The target is a bacterial DUF4351 domain-containing protein, possibly a single domain of it.

Target sequence: MGEARGEARGRLTEARATLLRLGGKRFGPPPASVVATLEGIADLVRLEELTDRVLDAHSWGELVPDAAQPG

Starting antibody Fv, with heavy (H:) and light (L:) chains each numbered sequentially: VH: QVQLVQSGAEVKKPGASVKVSCRASGYSLDFSTFSWVRQAPGQGLEWMGWIMLQPGMSDYSQKLQGRVTMTTDTSTNTVYMELRTLQSDDTAVYYCARDVSSPSKEKKGREDIVWGQGTTVTVSS VL: DVVMTQSPLSLPVTLGQPASISCRSSQSLDDPNGGSNLNWFQQGPGQSPRRLIYKASYRDSGVPDRFSGSGSGTDFTLKISRVEAEDVGVYYCMQSYTRLYTFGGGTKVEIK

All structures and binding effects here are computed predictions, and experiments might show otherwise.

## Round 1: H:T33I

Bottom line on H:T33I: predicted binding is essentially unaffected. In CDR-H1, H:Thr33 only grazes target Pro29 and Pro30, whereas isoleucine rests against Pro30. H:Pro55 also gains target Leu20, but H:Phe31 loses target Arg16 and Ala17. The nonpolar gains may simply offset the losses. The starting design remains the incumbent.

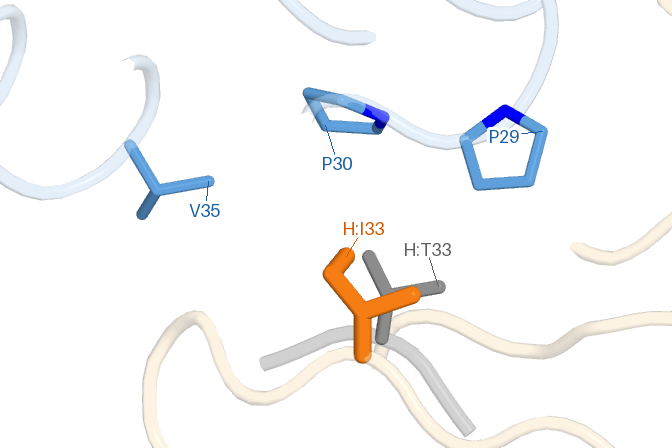
H:T33I beside target Pro29, Pro30 and Val35, with the old side chain gray, the new one orange and target residues blue. Here and below, any dashes link polar atoms that lie close in one sampled model; the description keeps to bonds found in a majority of the models.

## Round 2: L:R99W

For L:R99W, predicted binding to the target is lower. L:Arg99 in CDR-L3 lies against target Phe27 and Gly28, and tryptophan keeps only Gly28. H:Trp50 also loses target Gly24 and Pro30, and L:Asn33 no longer packs against target Gly61. A rigid indole may fit poorly where a flexible chain sat, unsettling other contacts. The mutation is dropped.

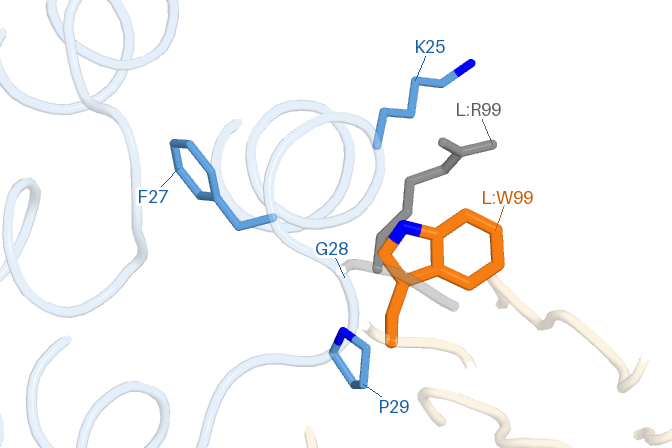
L:R99W with target Lys25, Phe27, Gly28 and Pro29.

## Round 3: L:K55N

With L:K55N, this binder is predicted to hold the target about as tightly as the incumbent. Neither lysine nor asparagine makes a lasting target contact from this CDR-L2 position, which probably explains why removing the charge matters little. H:Pro55 loses target Ala17 at no evident cost. The incumbent stays.

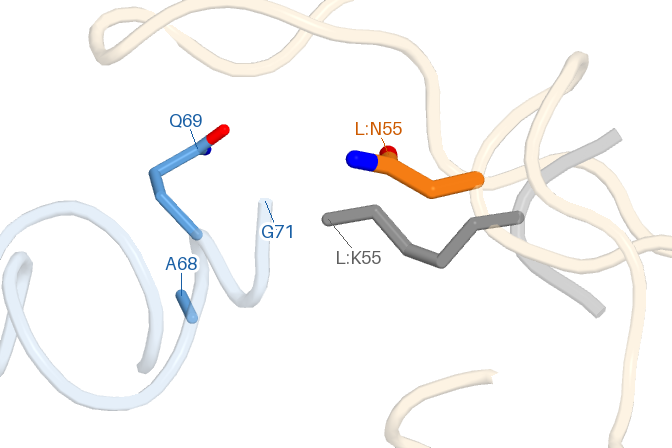
L:K55N with target Ala68, Gln69 and Gly71.

## Round 4: L:R99Y

When L:R99Y is modeled, the complex is destabilized. Tyrosine meets target Phe27 and Gly28, as arginine does, but the binder shifts on the target. Packing is lost between H:Trp50 and target Pro30, L:Asn33 and target Gly61, and L:Tyr58 and target Pro70. The ring seems to be accommodated at the expense of the wider interface, and arginine is retained.

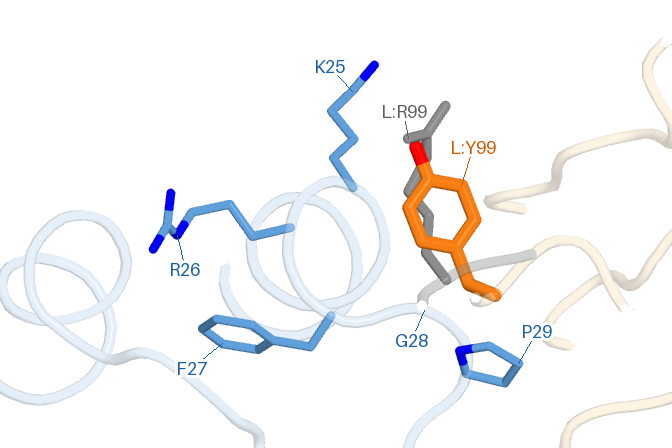
L:R99Y with the target stretch from Lys25 to Pro29.

## Round 5: L:N33S

Bottom line on L:N33S: improved predicted binding. L:Asn33 in CDR-L1 hydrogen-bonds to the backbone of target Gly61 and leans on Gly61 and Glu62, both helical. Serine keeps only the packing against Gly61, and H:Pro55 loses target Ala17. These losses do not explain the gain, although a smaller polar group may sit more easily against the helix. This design becomes the incumbent.

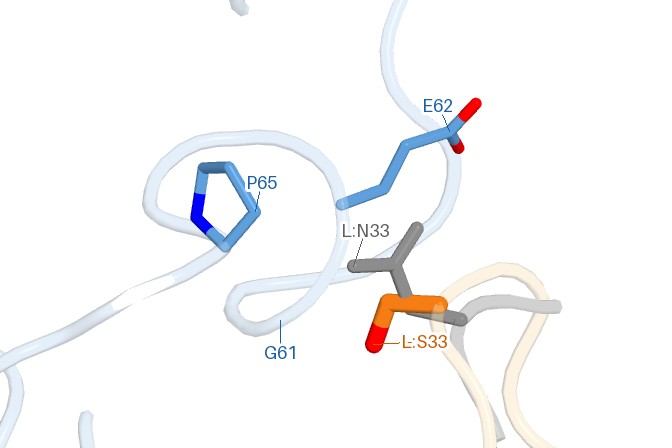
L:N33S with target Gly61, Glu62 and Pro65.

## Round 6: L:D31N and L:R99H

For L:D31N with L:R99H, predicted binding is far lower. In CDR-L1, L:Asp31 hydrogen-bonds to target Ser59, while the neutral asparagine merely brushes His58 and Ser59. L:His99 leaves target Phe27 and Gly28 to lie against Lys25 and hydrogen-bond to its backbone.

H:Pro55 gains target Ala17 and Leu20, but H:Phe31 loses Arg16 and Ala17, and H:Trp50 loses Pro30. Either mutation or both could be responsible, and neither is kept.

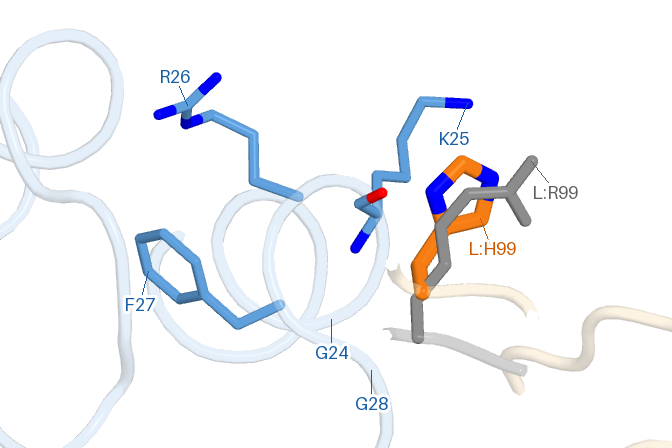
L:R99H with the target stretch from Gly24 to Gly28.

## Round 7: H:P55H

With H:P55H, the binder is expected to bind much like the incumbent. In CDR-H2, proline touches target Arg21, and histidine instead touches Ala17, one helical turn away. H:Leu29 picks up target Glu39, and H:Thr33 trades target Pro29 for Pro30. Contact appears to be redistributed with little net benefit, so proline stays.

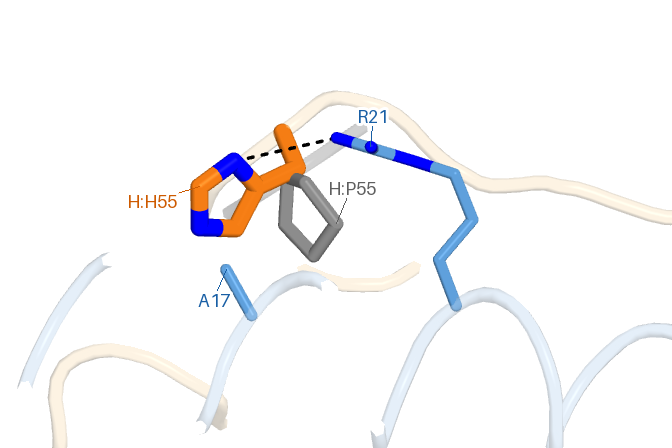
H:P55H with target Ala17 and Arg21.

## Round 8: H:W50I

When H:W50I is modeled, the complex is severely destabilized. H:Trp50 in CDR-H2 spans target Gly24, Gly28, Pro29 and Pro30, where a helix runs into a loop. With isoleucine, the binder cannot be placed reliably on the target, so there are no new contacts to read. Glycines expose backbone and prolines offer nonpolar rings, a surface that a broad indole probably covers much better than a short branched chain. Tryptophan is retained.

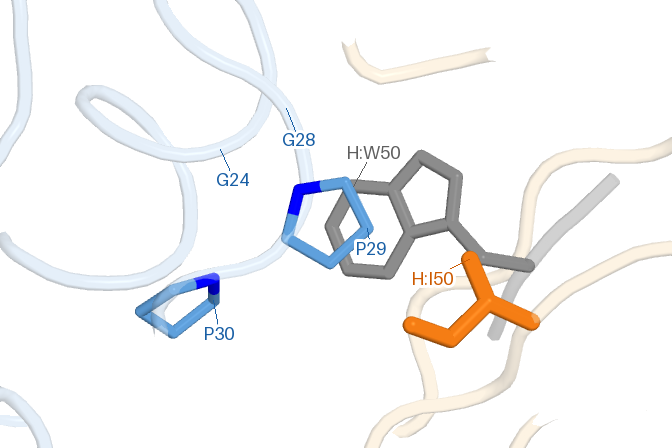
H:W50I with target Gly24, Gly28, Pro29 and Pro30.

## Round 9: H:E111M

Bottom line on H:E111M: computed binding is about the same. H:Glu111 in CDR-H3 hydrogen-bonds to target Ser33, and methionine finds no persistent partner. The bond may be worth little because water can satisfy the same polar groups. The incumbent is unchanged.

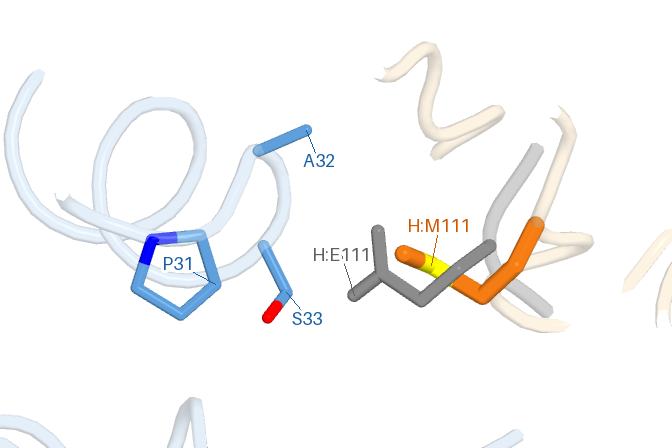
H:E111M with target Pro31, Ala32 and Ser33.

## Round 10: H:E111T

For H:E111T, predicted binding is steady. The short, polar threonine also gives up the hydrogen bond to target Ser33 and forms nothing lasting in its place. With two quite different replacements tolerated, neither the bond nor the negative charge looks essential. Glutamate stays, since nothing is gained.

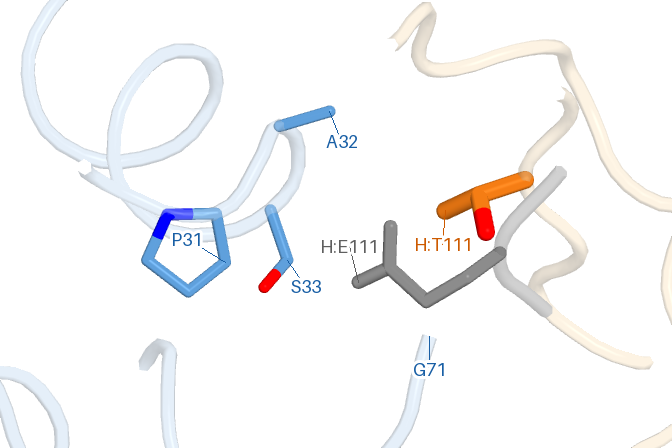
H:E111T with target Pro31, Ala32, Ser33 and Gly71.

## Round 11: L:R99Y

With L:R99Y, now on the binder carrying L:Ser33, the target is predicted to be held more loosely. Tyrosine keeps arginine's contact with target Gly28 but not Phe27. H:Trp50 loses target Gly24 and Pro30, and L:Tyr101 loses target Pro29. The cost plausibly comes from disturbed aromatic packing around the target's glycine and proline loop. The mutation is discarded.

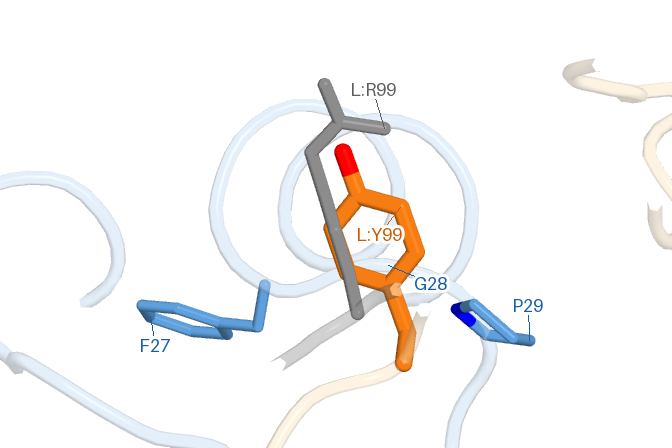
L:R99Y with target Phe27, Gly28 and Pro29, the old binder superimposed on the new pose.

## Round 12: H:S101T and L:S33D

When H:S101T and L:S33D are modeled together, the complex is destabilized. H:Ser101 in CDR-H3 hydrogen-bonds to the backbone of target Ser33, whereas threonine only skims Ala32 and Ser33. On the light chain, L:Ser33 sits against target Gly61, while aspartate makes marginal contact with Gly61 and Glu62. The lost bond could matter, as could repulsion between aspartate and target Glu62, but the effects cannot be separated. Both serines stay.

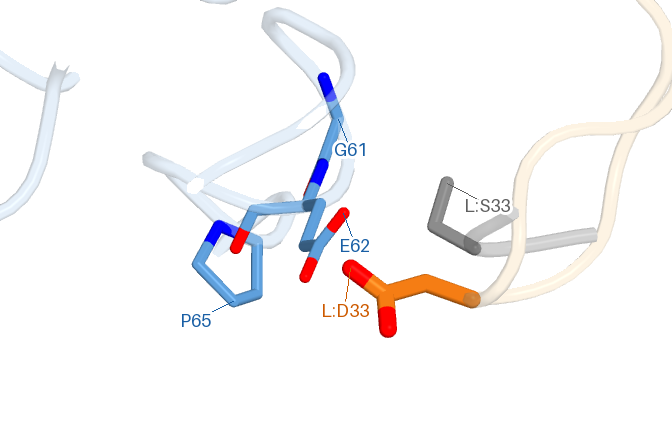
L:S33D with target Gly61, Glu62 and Pro65.

## Round 13: H:S101F and H:K108G

Bottom line on H:S101F with H:K108G: improved binding in the model. Both positions are in CDR-H3. Phenylalanine exchanges serine's hydrogen bond to the target Ser33 backbone for packing across target Ala32, Ser33, Ala36 and Ala68, whose small side chains plausibly leave room for a ring.

H:Lys108 has no stable target contact, and glycine lightly touches target Ala68, perhaps letting the loop bend more freely. The ring is the more visible change, but neither mutation is tested alone. Both enter the new incumbent.

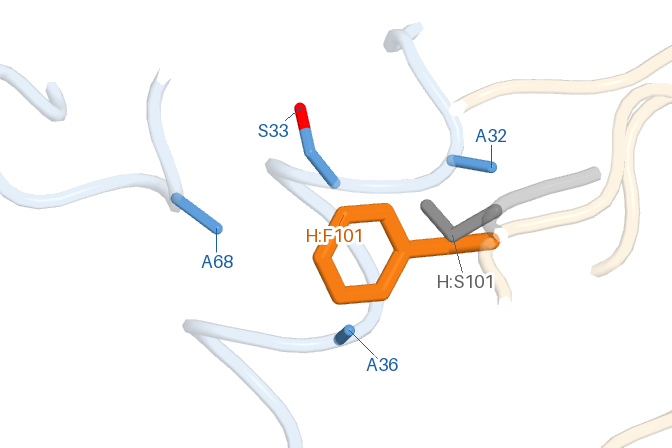
H:S101F with target Ala32, Ser33, Ala36 and Ala68.

## Round 14: L:Y54R

For L:Y54R, computed binding holds roughly steady. The framework residue L:Tyr54 rests on target Pro70, and arginine makes no sustained contact. Aromatic rings often pair well with proline, but this one lies near the end of the target sequence, where mobility may limit its value. The incumbent stands.

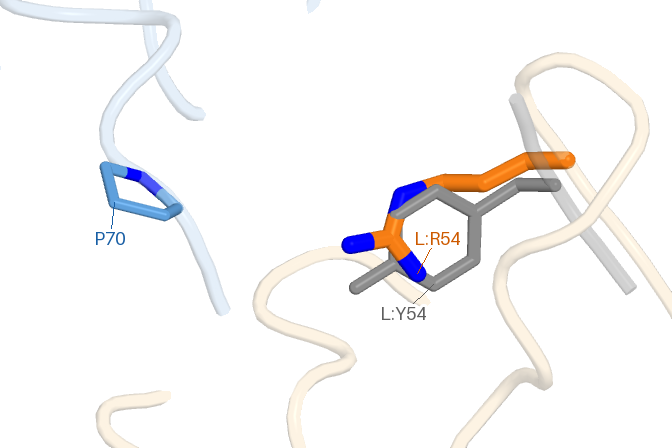
L:Y54R with target Pro70.

## Round 15: L:R99Y

With L:R99Y alongside the altered CDR-H3, the binder is again predicted to bind more loosely. Here L:Arg99 only brushes target Lys25, Phe27, Gly28 and Pro29. Tyrosine settles more firmly on Gly28, yet H:Trp50 loses target Gly24 and Pro30. Closer local contact apparently fails to repay the disturbance to the tryptophan, and arginine stays.

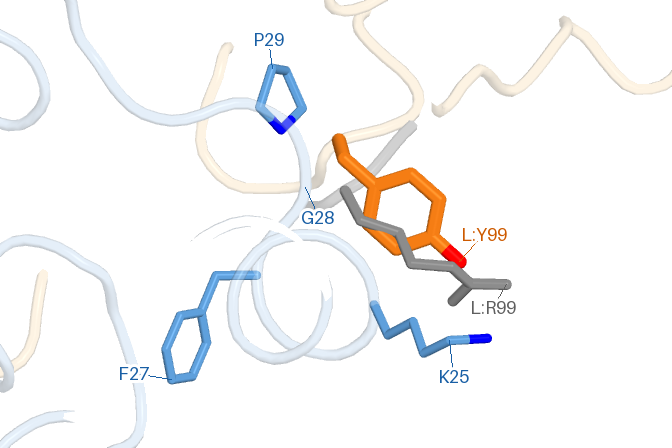
L:R99Y with target Lys25, Phe27, Gly28 and Pro29.

## Round 16: H:M57K

When H:M57K is modeled, the complex is less stable. Methionine and lysine both lie against target Lys25 from this CDR-H2 position, so the contacts alone do not account for the result. Charge is a likely reason, since the new lysine faces a helix bearing target Arg21 and Lys25. The mutation is not kept.

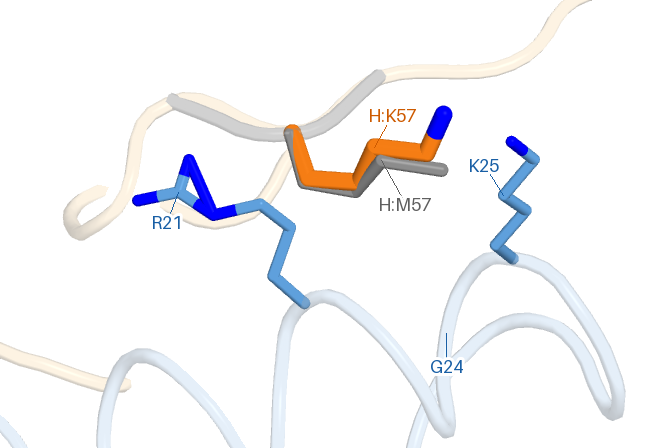
H:M57K with target Arg21, Gly24 and Lys25.

## Round 17: L:Y54I and L:R99S

Bottom line on L:Y54I with L:R99S: poorer predicted binding. Isoleucine preserves tyrosine's contact with target Pro70. Serine keeps faint contact with target Phe27, Gly28 and Pro29 but no longer reaches Lys25, and H:Trp50 loses target Pro30.

Earlier rounds cast suspicion on L:R99S, though this pair does not isolate it. If it is the cause, excess bulk cannot be the whole problem at that position, and arginine's reach or charge may matter. The incumbent remains.

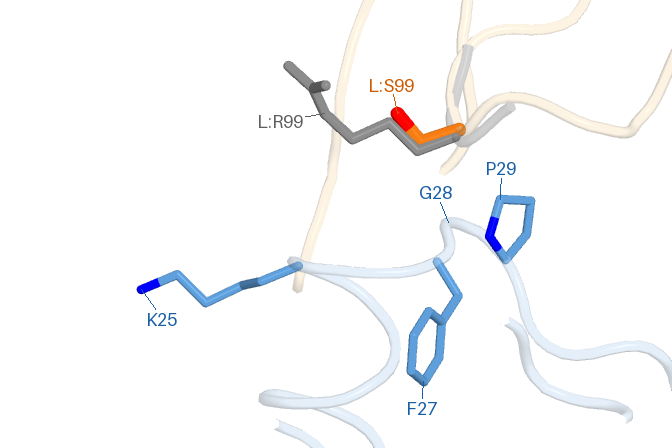
L:R99S with target Lys25, Phe27, Gly28 and Pro29.

## Round 18: H:M57I

For H:M57I, predicted binding to the target is higher. Methionine contacts only target Lys25, while isoleucine fits against Arg21, Gly24 and Lys25. Nearby, H:Pro55 gains target Ala17 and Leu20. The branched, uncharged side chain probably fills the space over the glycine, between the aliphatic stems of the basic residues, without the repulsion lysine would bring. This design becomes the incumbent.

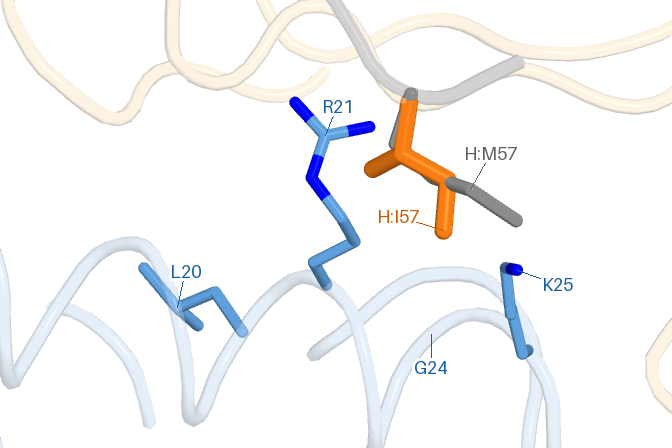
H:M57I with target Leu20, Arg21, Gly24 and Lys25.

## The resulting design

The best design carries L:N33S, H:S101F, H:K108G and H:M57I. It is predicted to bind far better than the starting Fv, and its interface is modeled with confidence.

Final sequence: VH: QVQLVQSGAEVKKPGASVKVSCRASGYSLDFSTFSWVRQAPGQGLEWMGWIMLQPGISDYSQKLQGRVTMTTDTSTNTVYMELRTLQSDDTAVYYCARDVFSPSKEKGGREDIVWGQGTTVTVSS VL: DVVMTQSPLSLPVTLGQPASISCRSSQSLDDPSGGSNLNWFQQGPGQSPRRLIYKASYRDSGVPDRFSGSGSGTDFTLKISRVEAEDVGVYYCMQSYTRLYTFGGGTKVEIK

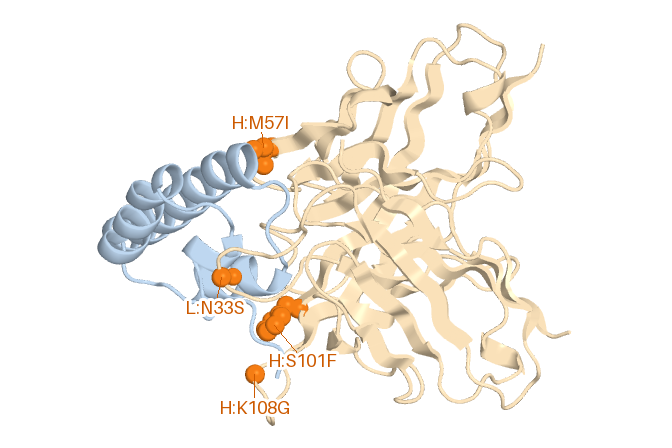
The whole final complex, with the target pale blue, the binder pale orange and side chains that differ from the start as orange spheres.

## What this target wants

The predictions favor a broad aromatic at H:50, where tryptophan covers target Gly24, Gly28, Pro29 and Pro30. They also favor keeping L:Arg99 despite its modest contacts. Every design replacing it fares worse and loses the contact between H:Trp50 and target Pro30, which suggests a supporting role.

Along the target helix from Arg16 to Lys25, the modeled interface is carried by nonpolar side chains: H:Phe31, H:Met52, H:Pro55 and H:Ile57. The first two are untested, H:55 tolerates histidine, and H:57 does best with a branched aliphatic residue. Over target Ala32, Ser33 and Ala36, the predictions favor H:Phe101 together with H:Gly108. Near target Ser59 and Gly61, they favor a small neutral serine at L:33 and, less certainly, the hydrogen-bonding L:Asp31.

The substitutions tried at H:33, H:111, L:54 and L:55 make little predicted difference. The predictions argue against shrinking H:Trp50, putting an aromatic ring at L:99 or a positive charge at H:57, and possibly against placing an acid at L:33 beside target Glu62.